# Binder side chains for the DUF1311 domain-containing protein from Falsigemmobacter

The target is the DUF1311 domain-containing protein from Falsigemmobacter.

Target sequence: MRLSALLIPLVLSTPALAQSFNSAPTMECLNAAEPEGSREAGLCIGRSASACFETEGGGTTVGMADCLAAEVKLWDDLLNAAWTEAVAVAKAMDKDNKESSPNAPESEKSLREAQRAWISYRDATCRFEAERYFGGSVATLSASHCVMDLTALQAIRLRSMDRM

Starting binder: METREELVEEFKELLKEAKARAGGNSRANIKIRILAKAFEDASDEDDLDQMERIIDRLEALIREL

Folding the sequences together gives this model.
């Protein structure tokens, strides 16, 4: 009777169903809002995380942290894609400008300096936001929200540079 | 010196105001939801200092909205 062994795959189920993250609320908002401007795009930040909070288990401390982490990843992926394009554009500008003026500014160098400064700013700001609470779940959730917010704003800013 | 009950009532009124000002602003609503969860936890632990810190943060958020 070999059929009984196929009906109970003990390892395939996720027994503790965590919150469900769906990127569509944020991405649909962003796609509609970005043509209107960076302010409008900023209103989209967190829509998917908010929906995730309302799923089974999403309103617990662990669930909220997981929902925020998923939206952070969404924005980190968007940021990295925009960063790749921004660097490519800056390199092309530097090549053209040097052909016209040997003493032209170095756009890629300035862009990389700005990004390094932004990373330091984000890390310090989000550490400060967490430290206000002397620990606990609010410190962790506040840090996660801070990372999501600043990463999303930077992604929106870099994406808007490509549309200028 | 405020009691736990006084802090709960103050937070409840601030939460109502914050939600009204935030409207459909998801960034603001996420922060409000985090502060509400944190306040509930602090209240359950009878941590009045933490409850006051969270109230101060919600007041600051309201000023930004």
């Amino acid at each position: 009777m070999r059929l009984s062994a196929l009906l109970i795959p003990l390892v395939l189920s996720t027994p503790a169903l965590a919150q469900s993250f769906n990127s569509a609320p944020t991405m649909e908002c962003l796609n509609a809002a970005e043509p209107e401007g960076s302010r409008e795009a900023g209103l989209c930040i967190g829509r998917s995380a908010s929906a995730c909070f309302e799923t089974e288990g999403g309103g617990t401390t662990v669930g909220m942290a997981d929902c925020l982490a998923a939206e952070v990843k969404l924005w980190d992926d968007l940021l990295n894609a925009a960063w790749t394009e921004a660097v490519a554009v800056a390199k092309a500008m530097d090549k053209d400008n040097k052909e016209s003026s040997p003493n032209a500014p170095e756009s890629e160098k300035s862009l990389r300096e700005a990004q390094r400064a932004w990373i330091s700013y984000r890390d310090a700001t989000c550490r400060f936001e967490a430290e206000r609470y002397f620990g606990g779940s609010v410190a962790t959730l506040s840090a996660s929200h801070c990372v999501m917010d600043l990463t999303a704003l930077q992604a929106i800013r870099l994406r808007s540079m490509d549309r200028m | 010196m405020e009691t736990r009950e006084e802090l709960v009532e103050e937070f409840k009124e601030l939460l109502k105001e914050a939600k009204a000002r935030a409207g459909g602003n998801s960034r603001a609503n996420i922060k409000i939801r985090i502060l509400a969860k944190a306040f509930e936890d602090a209240s359950d632990e009878d941590d009045l200092d933490q409850m006051e810190r969270i109230i101060d943060r919600l007041e600051a958020l309201i000023r930004e909205l």

Every structure and every binding effect below is a computational call, based on how a structure prediction model scored the interface; nothing was measured.

## I34S, L35P and R53Y

This mutant combined I34S and L35P in the binder's helix 2 with R53Y in helix 3. Computed binding went down sharply. In the parent, I34 lay against the target's L141 and H145, L35 only grazed the target's Y133, and R53 rested on the target's F134. The mutant gave no placement reliable enough to compare contacts. Proline lacks the backbone NH that a helix normally uses, so L35P may have disturbed helix 2, but the three mutations were not separated. The parent stayed.

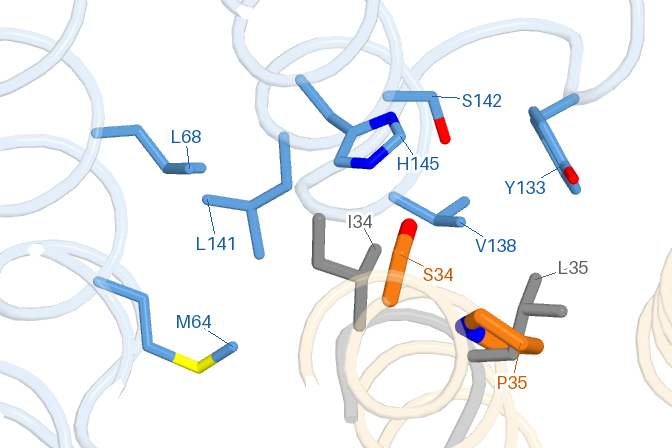
Close-up of I34S and L35P laid onto the parent's pose, with old side chains gray, new ones orange and target residues M64, L68, Y133, V138, L141, S142 and H145 in blue. The close-ups each come from a single predicted structure, whose polar contacts are dashed; the description keeps to bonds found in a majority of the models.

## K31E, R33A and A38K

All three mutations fell in helix 2, and together they were predicted to be damaging. The parent's K31 sat against the target's H145, while E31 made only slight contact. R33 had touched the target's F53 and formed a salt bridge with its E54; A33 kept the first contact and lost the second. K38 still met the target's V138 and added Y133, and S26 gained contact with G46. Those additions didn't make up the difference. Losing the charge pairing with E54 probably contributed. The parent was kept.

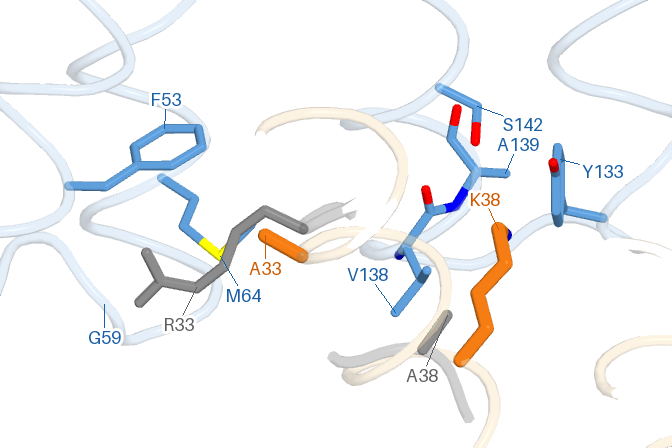
Close-up of R33A and A38K with target residues F53, G59, M64, Y133, V138, A139 and S142.

## G24Y, K31E and R33N

Here G24Y, in the loop before helix 2, joined K31E and R33N within the helix. The modelled interaction got weaker. Y24 touched the target's R47 as lightly as G24 had, so the larger side chain brought no clear new contact. E31 again had only a slight hold on H145. N33 stayed against F53 but no longer bridged to E54, as expected when a neutral side chain replaces a positive one. The shares of K31E and R33N can't be told apart, and the parent remained.

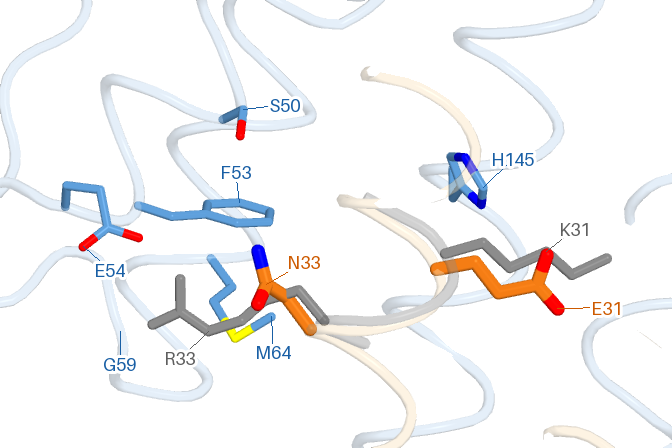
Close-up of R33N and K31E with target residues S50, F53, E54, G59, M64 and H145.

## S26L, I34V and R53Y

S26L and I34V changed helix 2, and R53Y changed helix 3. The prediction was a large loss. S26 had rested on the target's R47, I34 on L141 and H145, and R53 on F134. With no dependable pose for the mutant, the replacement contacts are unknown. I34V is a modest change on paper, keeping a greasy side chain but trimming it, so the contacts don't explain the size of the drop. The parent was unchanged.

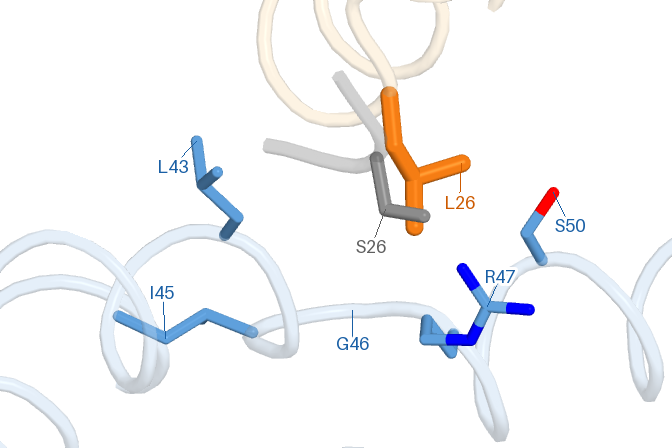
Close-up of S26L with target residues L43, I45, G46, R47 and S50.

## V8D, A42P and R57E

This mutant had one mutation per helix: V8D in helix 1, A42P in helix 2 and R57E in helix 3. Computed binding was about level with the parent's. Neither position 8 nor position 42 had a steady target contact, before or after. R57 had sat beside the target's R132, like charge near like charge, while also touching Y133. E57 formed a salt bridge with R132 and stayed on Y133. The better charge match looks sensible, yet it brought no visible overall gain. The parent carried on.

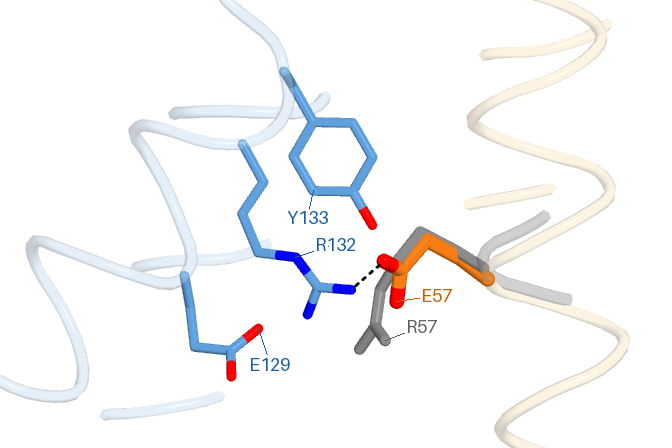
Close-up of R57E with target residues E129, R132 and Y133.

## S26I, Q50E and R53Y

S26I was in helix 2; Q50E and R53Y were in helix 3. The combination was predicted to be tolerated, with no real change. I26 kept contact with the target's R47 and added G46. Q50 had used its side chain to hydrogen-bond to the backbone of Y133; E50 lost that and only brushed F134. Y53 left F134, settled on R132 and Y133, and made a side-chain hydrogen bond to the backbone of R132. Gains and losses may have offset each other. R53Y, at least, was not damaging in every setting. The parent held its place.

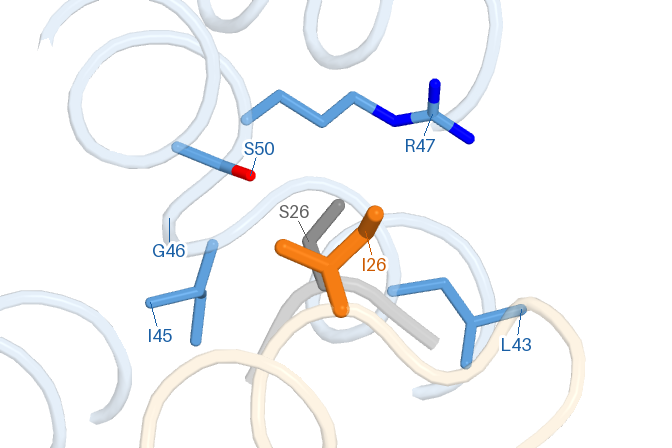
Close-up of S26I with target residues L43, I45, G46, R47 and S50.

## R53K, I54F and R57E

With three mutations along helix 3, this mutant also came out roughly equal to the parent. K53 swapped R53's contact with F134 for one with Y133, plus a side-chain hydrogen bond to the backbone of R132. F54 stayed on Y133 and reached V138. E57 again paired with R132, though its contact with Y133 was gone, as was Q50's hydrogen bond to the backbone of Y133. This edge of the interface seems able to trade one set of contacts for another. The parent was not replaced.

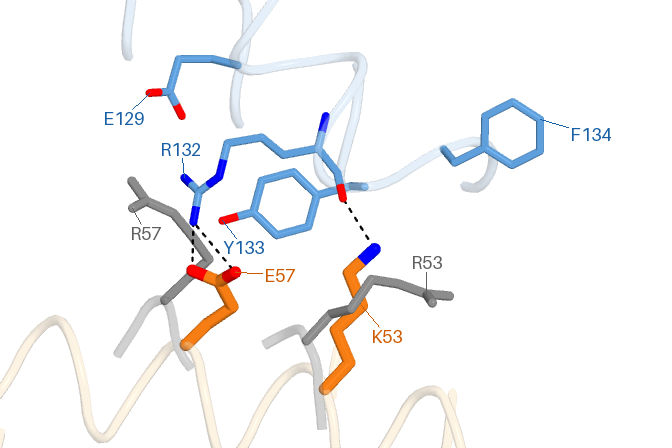
Close-up of R57E and R53K with target residues E129, R132, Y133 and F134.

## R27M, I34A and Q50M

R27M and I34A sat in helix 2, and Q50M in helix 3. Computed binding dropped heavily. The parent's R27 rested on the target's I45, formed a salt bridge with D149, and hydrogen-bonded to H145 through its own backbone. I34 covered L141 and H145, and Q50 hydrogen-bonded to the backbone of Y133. The model settled on no trustworthy pose for the mutant. Methionine cannot form R27's salt bridge and alanine covers less surface than isoleucine, so either may have hurt. The parent stayed in place.

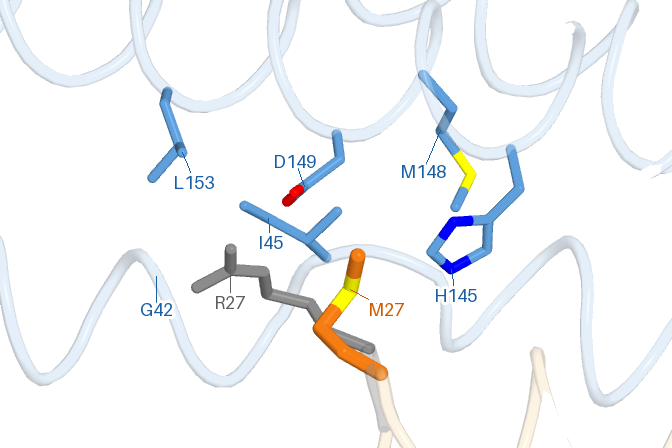
Close-up of R27M with target residues G42, I45, H145, M148, D149 and L153.

## E2K, S26A and R27S

E2K lay in the loop at the binder's start, while S26A and R27S opened helix 2. Computed binding went up, and this mutant became the new parent. Position 2 had no steady target contact either way. A26 touched G46 as well as R47. S27 gave up the salt bridge with D149 but hydrogen-bonded to H145 and D149, kept its backbone hydrogen bond to H145, and gained a backbone-to-backbone one with I45. Elsewhere, K31 formed a salt bridge with the target's E129, while D41 and Q50 lost their hydrogen bonds to S137 and Y133. Small side chains may let this end of the helix sit well, but the credit can't be divided.

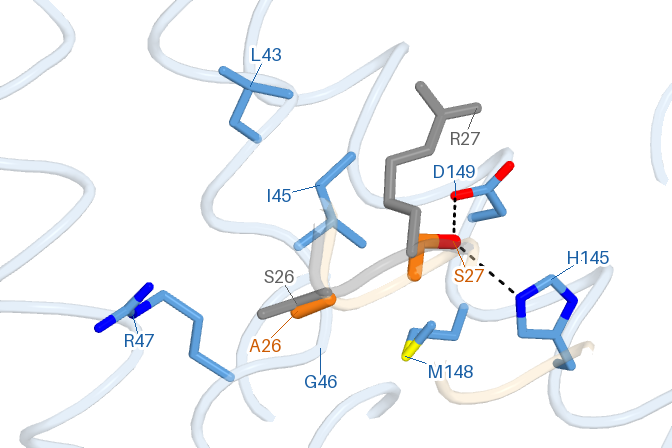
Close-up of R27S and S26A with target residues L43, I45, G46, R47, H145, M148 and D149.

## S27A, I30R and I34Y

Applied to the new parent, these three helix 2 mutations were predicted to be severely damaging. S27 carried the hydrogen bonds just described. I30 was buried among the target's G46, F53, H145 and M148, and I34 lay on L141 and H145. The mutant had no pose firm enough to read. Putting a charged arginine where isoleucine met a largely nonpolar patch is a likely problem, though the other two mutations may share the blame. The parent was retained.

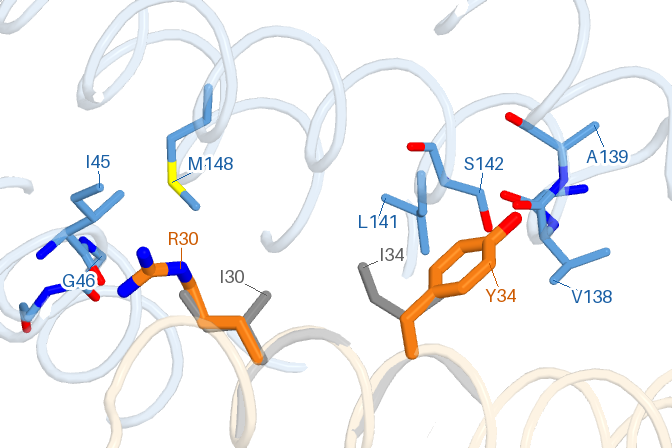
Close-up of I30R and I34Y laid onto the parent's pose, with target residues I45, G46, R47, S137, V138, A139, L141, S142 and M148.

## S27Q, K31E and Q50R

S27Q and K31E changed helix 2, and Q50R changed helix 3. The modelled interaction weakened. Q27 still leaned on I45, but all the hydrogen bonds of S27 were gone. E31 lost the salt bridge with E129 and most of its contact with H145; two negative charges there would be expected to repel. R50 made only light contact with Y133 and F134, much as Q50 had with Y133 and V138. I30 picked up S50, without rescuing the result. The parent stood.

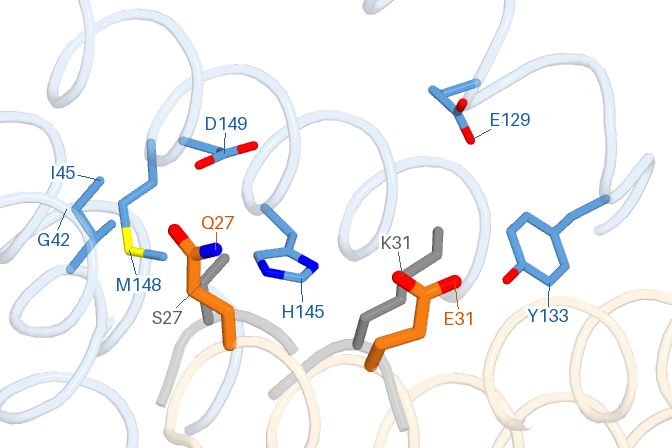
Close-up of S27Q and K31E with target residues G42, I45, E129, Y133, H145, M148 and D149.

## S27N, I30Y and K37R

Another helix 2 trio, this one was predicted to cost a great deal of binding. The parent's S27 held its hydrogen bonds to I45, H145 and D149, I30 filled the patch around G46, F53, H145 and M148, and K37 rested on the target's T61. None of the replacements could be placed with confidence. Tyrosine is bulkier than isoleucine and may not fit that patch, but this mutant doesn't isolate it. The parent remained in use.

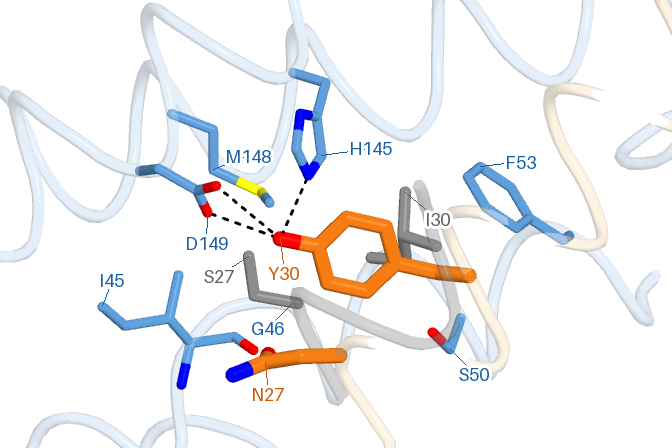
Close-up of I30Y and S27N with target residues I45, G46, S50, F53, H145, M148 and D149.

## D41K, A42E and Q50R

D41K and A42E were near the end of helix 2, with Q50R in helix 3. The mutant was predicted to be advantageous and became the parent. K41 only skimmed F134, where D41 had skimmed S137. E42 and R50 both lay against F134, which neither A42 nor Q50 had done. Further along, I30 reached L68, I34 reached S142, and K37's side chain hydrogen-bonded to the backbone of G59. Longer side chains around F134 may cover it better, but which mutation mattered most is unresolved.

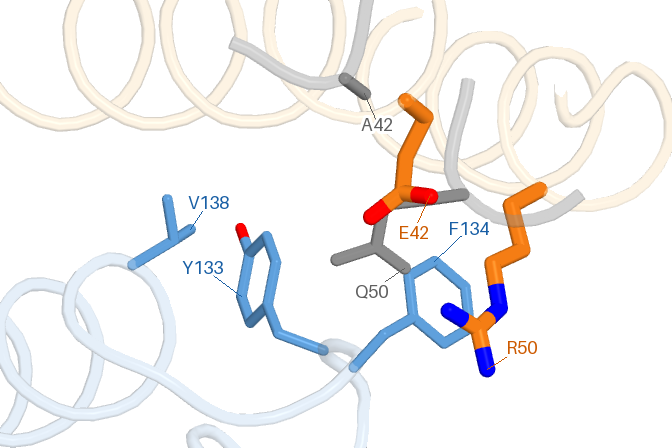
Close-up of Q50R and A42E with target residues Y133, F134 and V138.

## K31H, K37N and R50F

K31H and K37N were in helix 2, and R50F was in helix 3. Computed binding went down. H31 kept the contact with H145. N37 lost the hydrogen bond to G59 and barely met G59 or M64, plausibly because asparagine is shorter than lysine. F50 moved from F134 to Y133 and V138. Contacts from I34 to S142, A38 to Y133 and E42 to F134 also disappeared. The parent was left as it was.

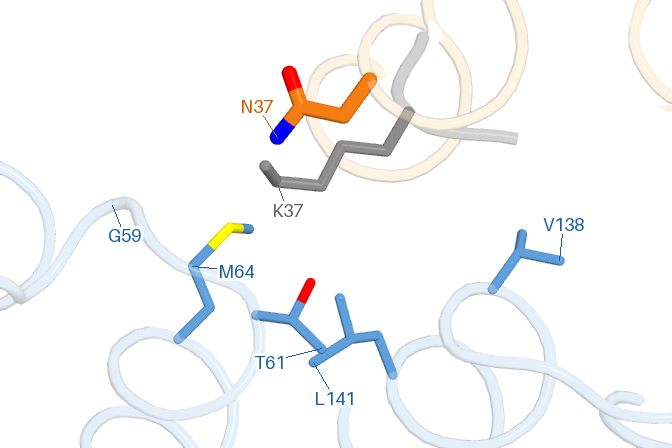
Close-up of K37N with target residues G59, T61, M64, V138 and L141.

## K31H, D56E and E64S

K31H returned, this time with D56E and E64S in helix 3. The computed result was essentially flat. H31 rested on the target's H145 as K31 had, and positions 56 and 64 had no steady target contact before or after. With that contact preserved, histidine at 31 looks tolerable in this setting. The parent was not displaced.

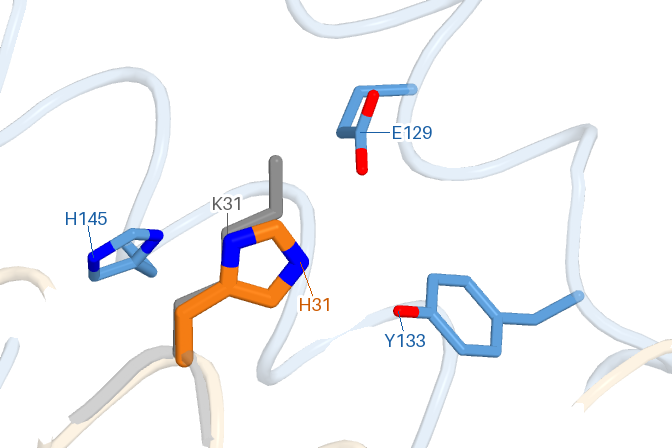
Close-up of K31H with target residues E129, Y133 and H145.

## A26S, K31D and A38G

All in helix 2, these mutations weakened the modelled interaction. S26 kept A26's contacts with G46 and R47, and D31 still touched H145. G38 lost Y133 and only grazed V138, as might follow from removing alanine's methyl group. I34 also lost S142, and E42 lost F134. The parent was kept.

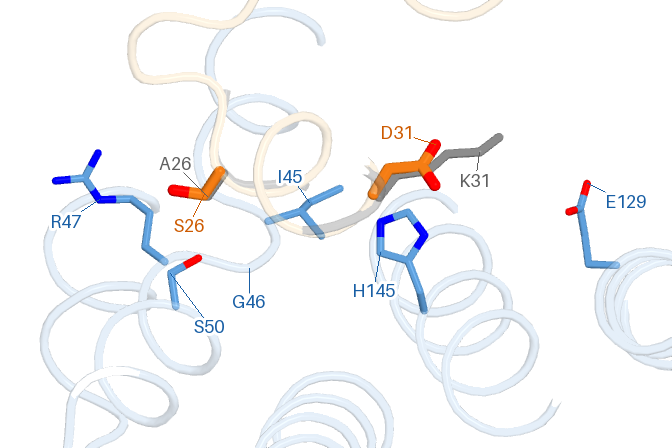
Close-up of A26S and K31D with target residues I45, G46, R47, S50, E129 and H145.

## The best design overall

The best design was the parent carrying E2K, S26A, R27S, D41K, A42E and Q50R. Its computed binding was far better than the start's, with a confidently predicted interface.

Final binder: MKTREELVEEFKELLKEAKARAGGNASANIKIRILAKAFEKESDEDDLDRMERIIDRLEALIREL

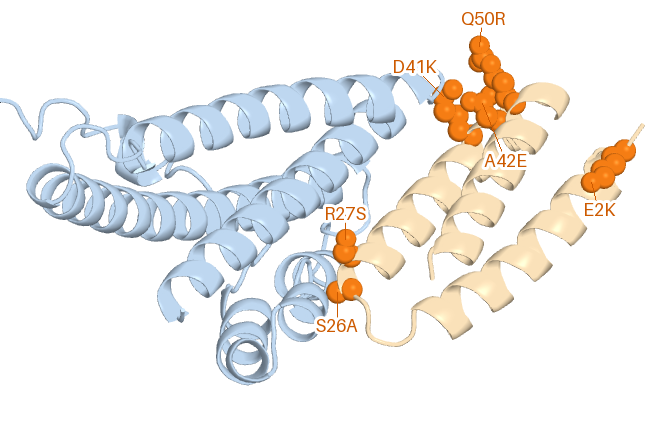
The whole final complex, with the target pale blue, the binder pale orange, and side chains that differ from the start shown as orange spheres.

## What this target wants from a binder

The predictions favor a helix 2 that carries most of the interface. At 30 and 34, they favor isoleucine against the target's nonpolar patches: every mutant that changed either one fell far behind, though always with other mutations present. At 27, serine did best, hydrogen-bonding around I45, H145 and D149; alanine, asparagine and glutamine all appeared in weaker mutants. A small residue suits 26, although isoleucine was tolerated there.

Position 31 favors lysine near E129 and H145, with histidine possible. Acidic residues there always came with weaker predictions, never in isolation. Arginine at 33 is worth keeping for E54, lysine at 37 for G59 and M64, and alanine at 38 for Y133 and V138, with the same caution about combined mutations.

Around F134, glutamate at 42 and arginine at 50 appeared together in the best design; arginine at 50 without that glutamate sat in a weaker mutant. Helix 3 is more forgiving at 53 and 57, where changes were sometimes neutral, even when R57E improved the charge match with R132. The main things to avoid are disrupting the isoleucines, putting negative charge at 31, and expecting one attractive new contact to outweigh losses elsewhere.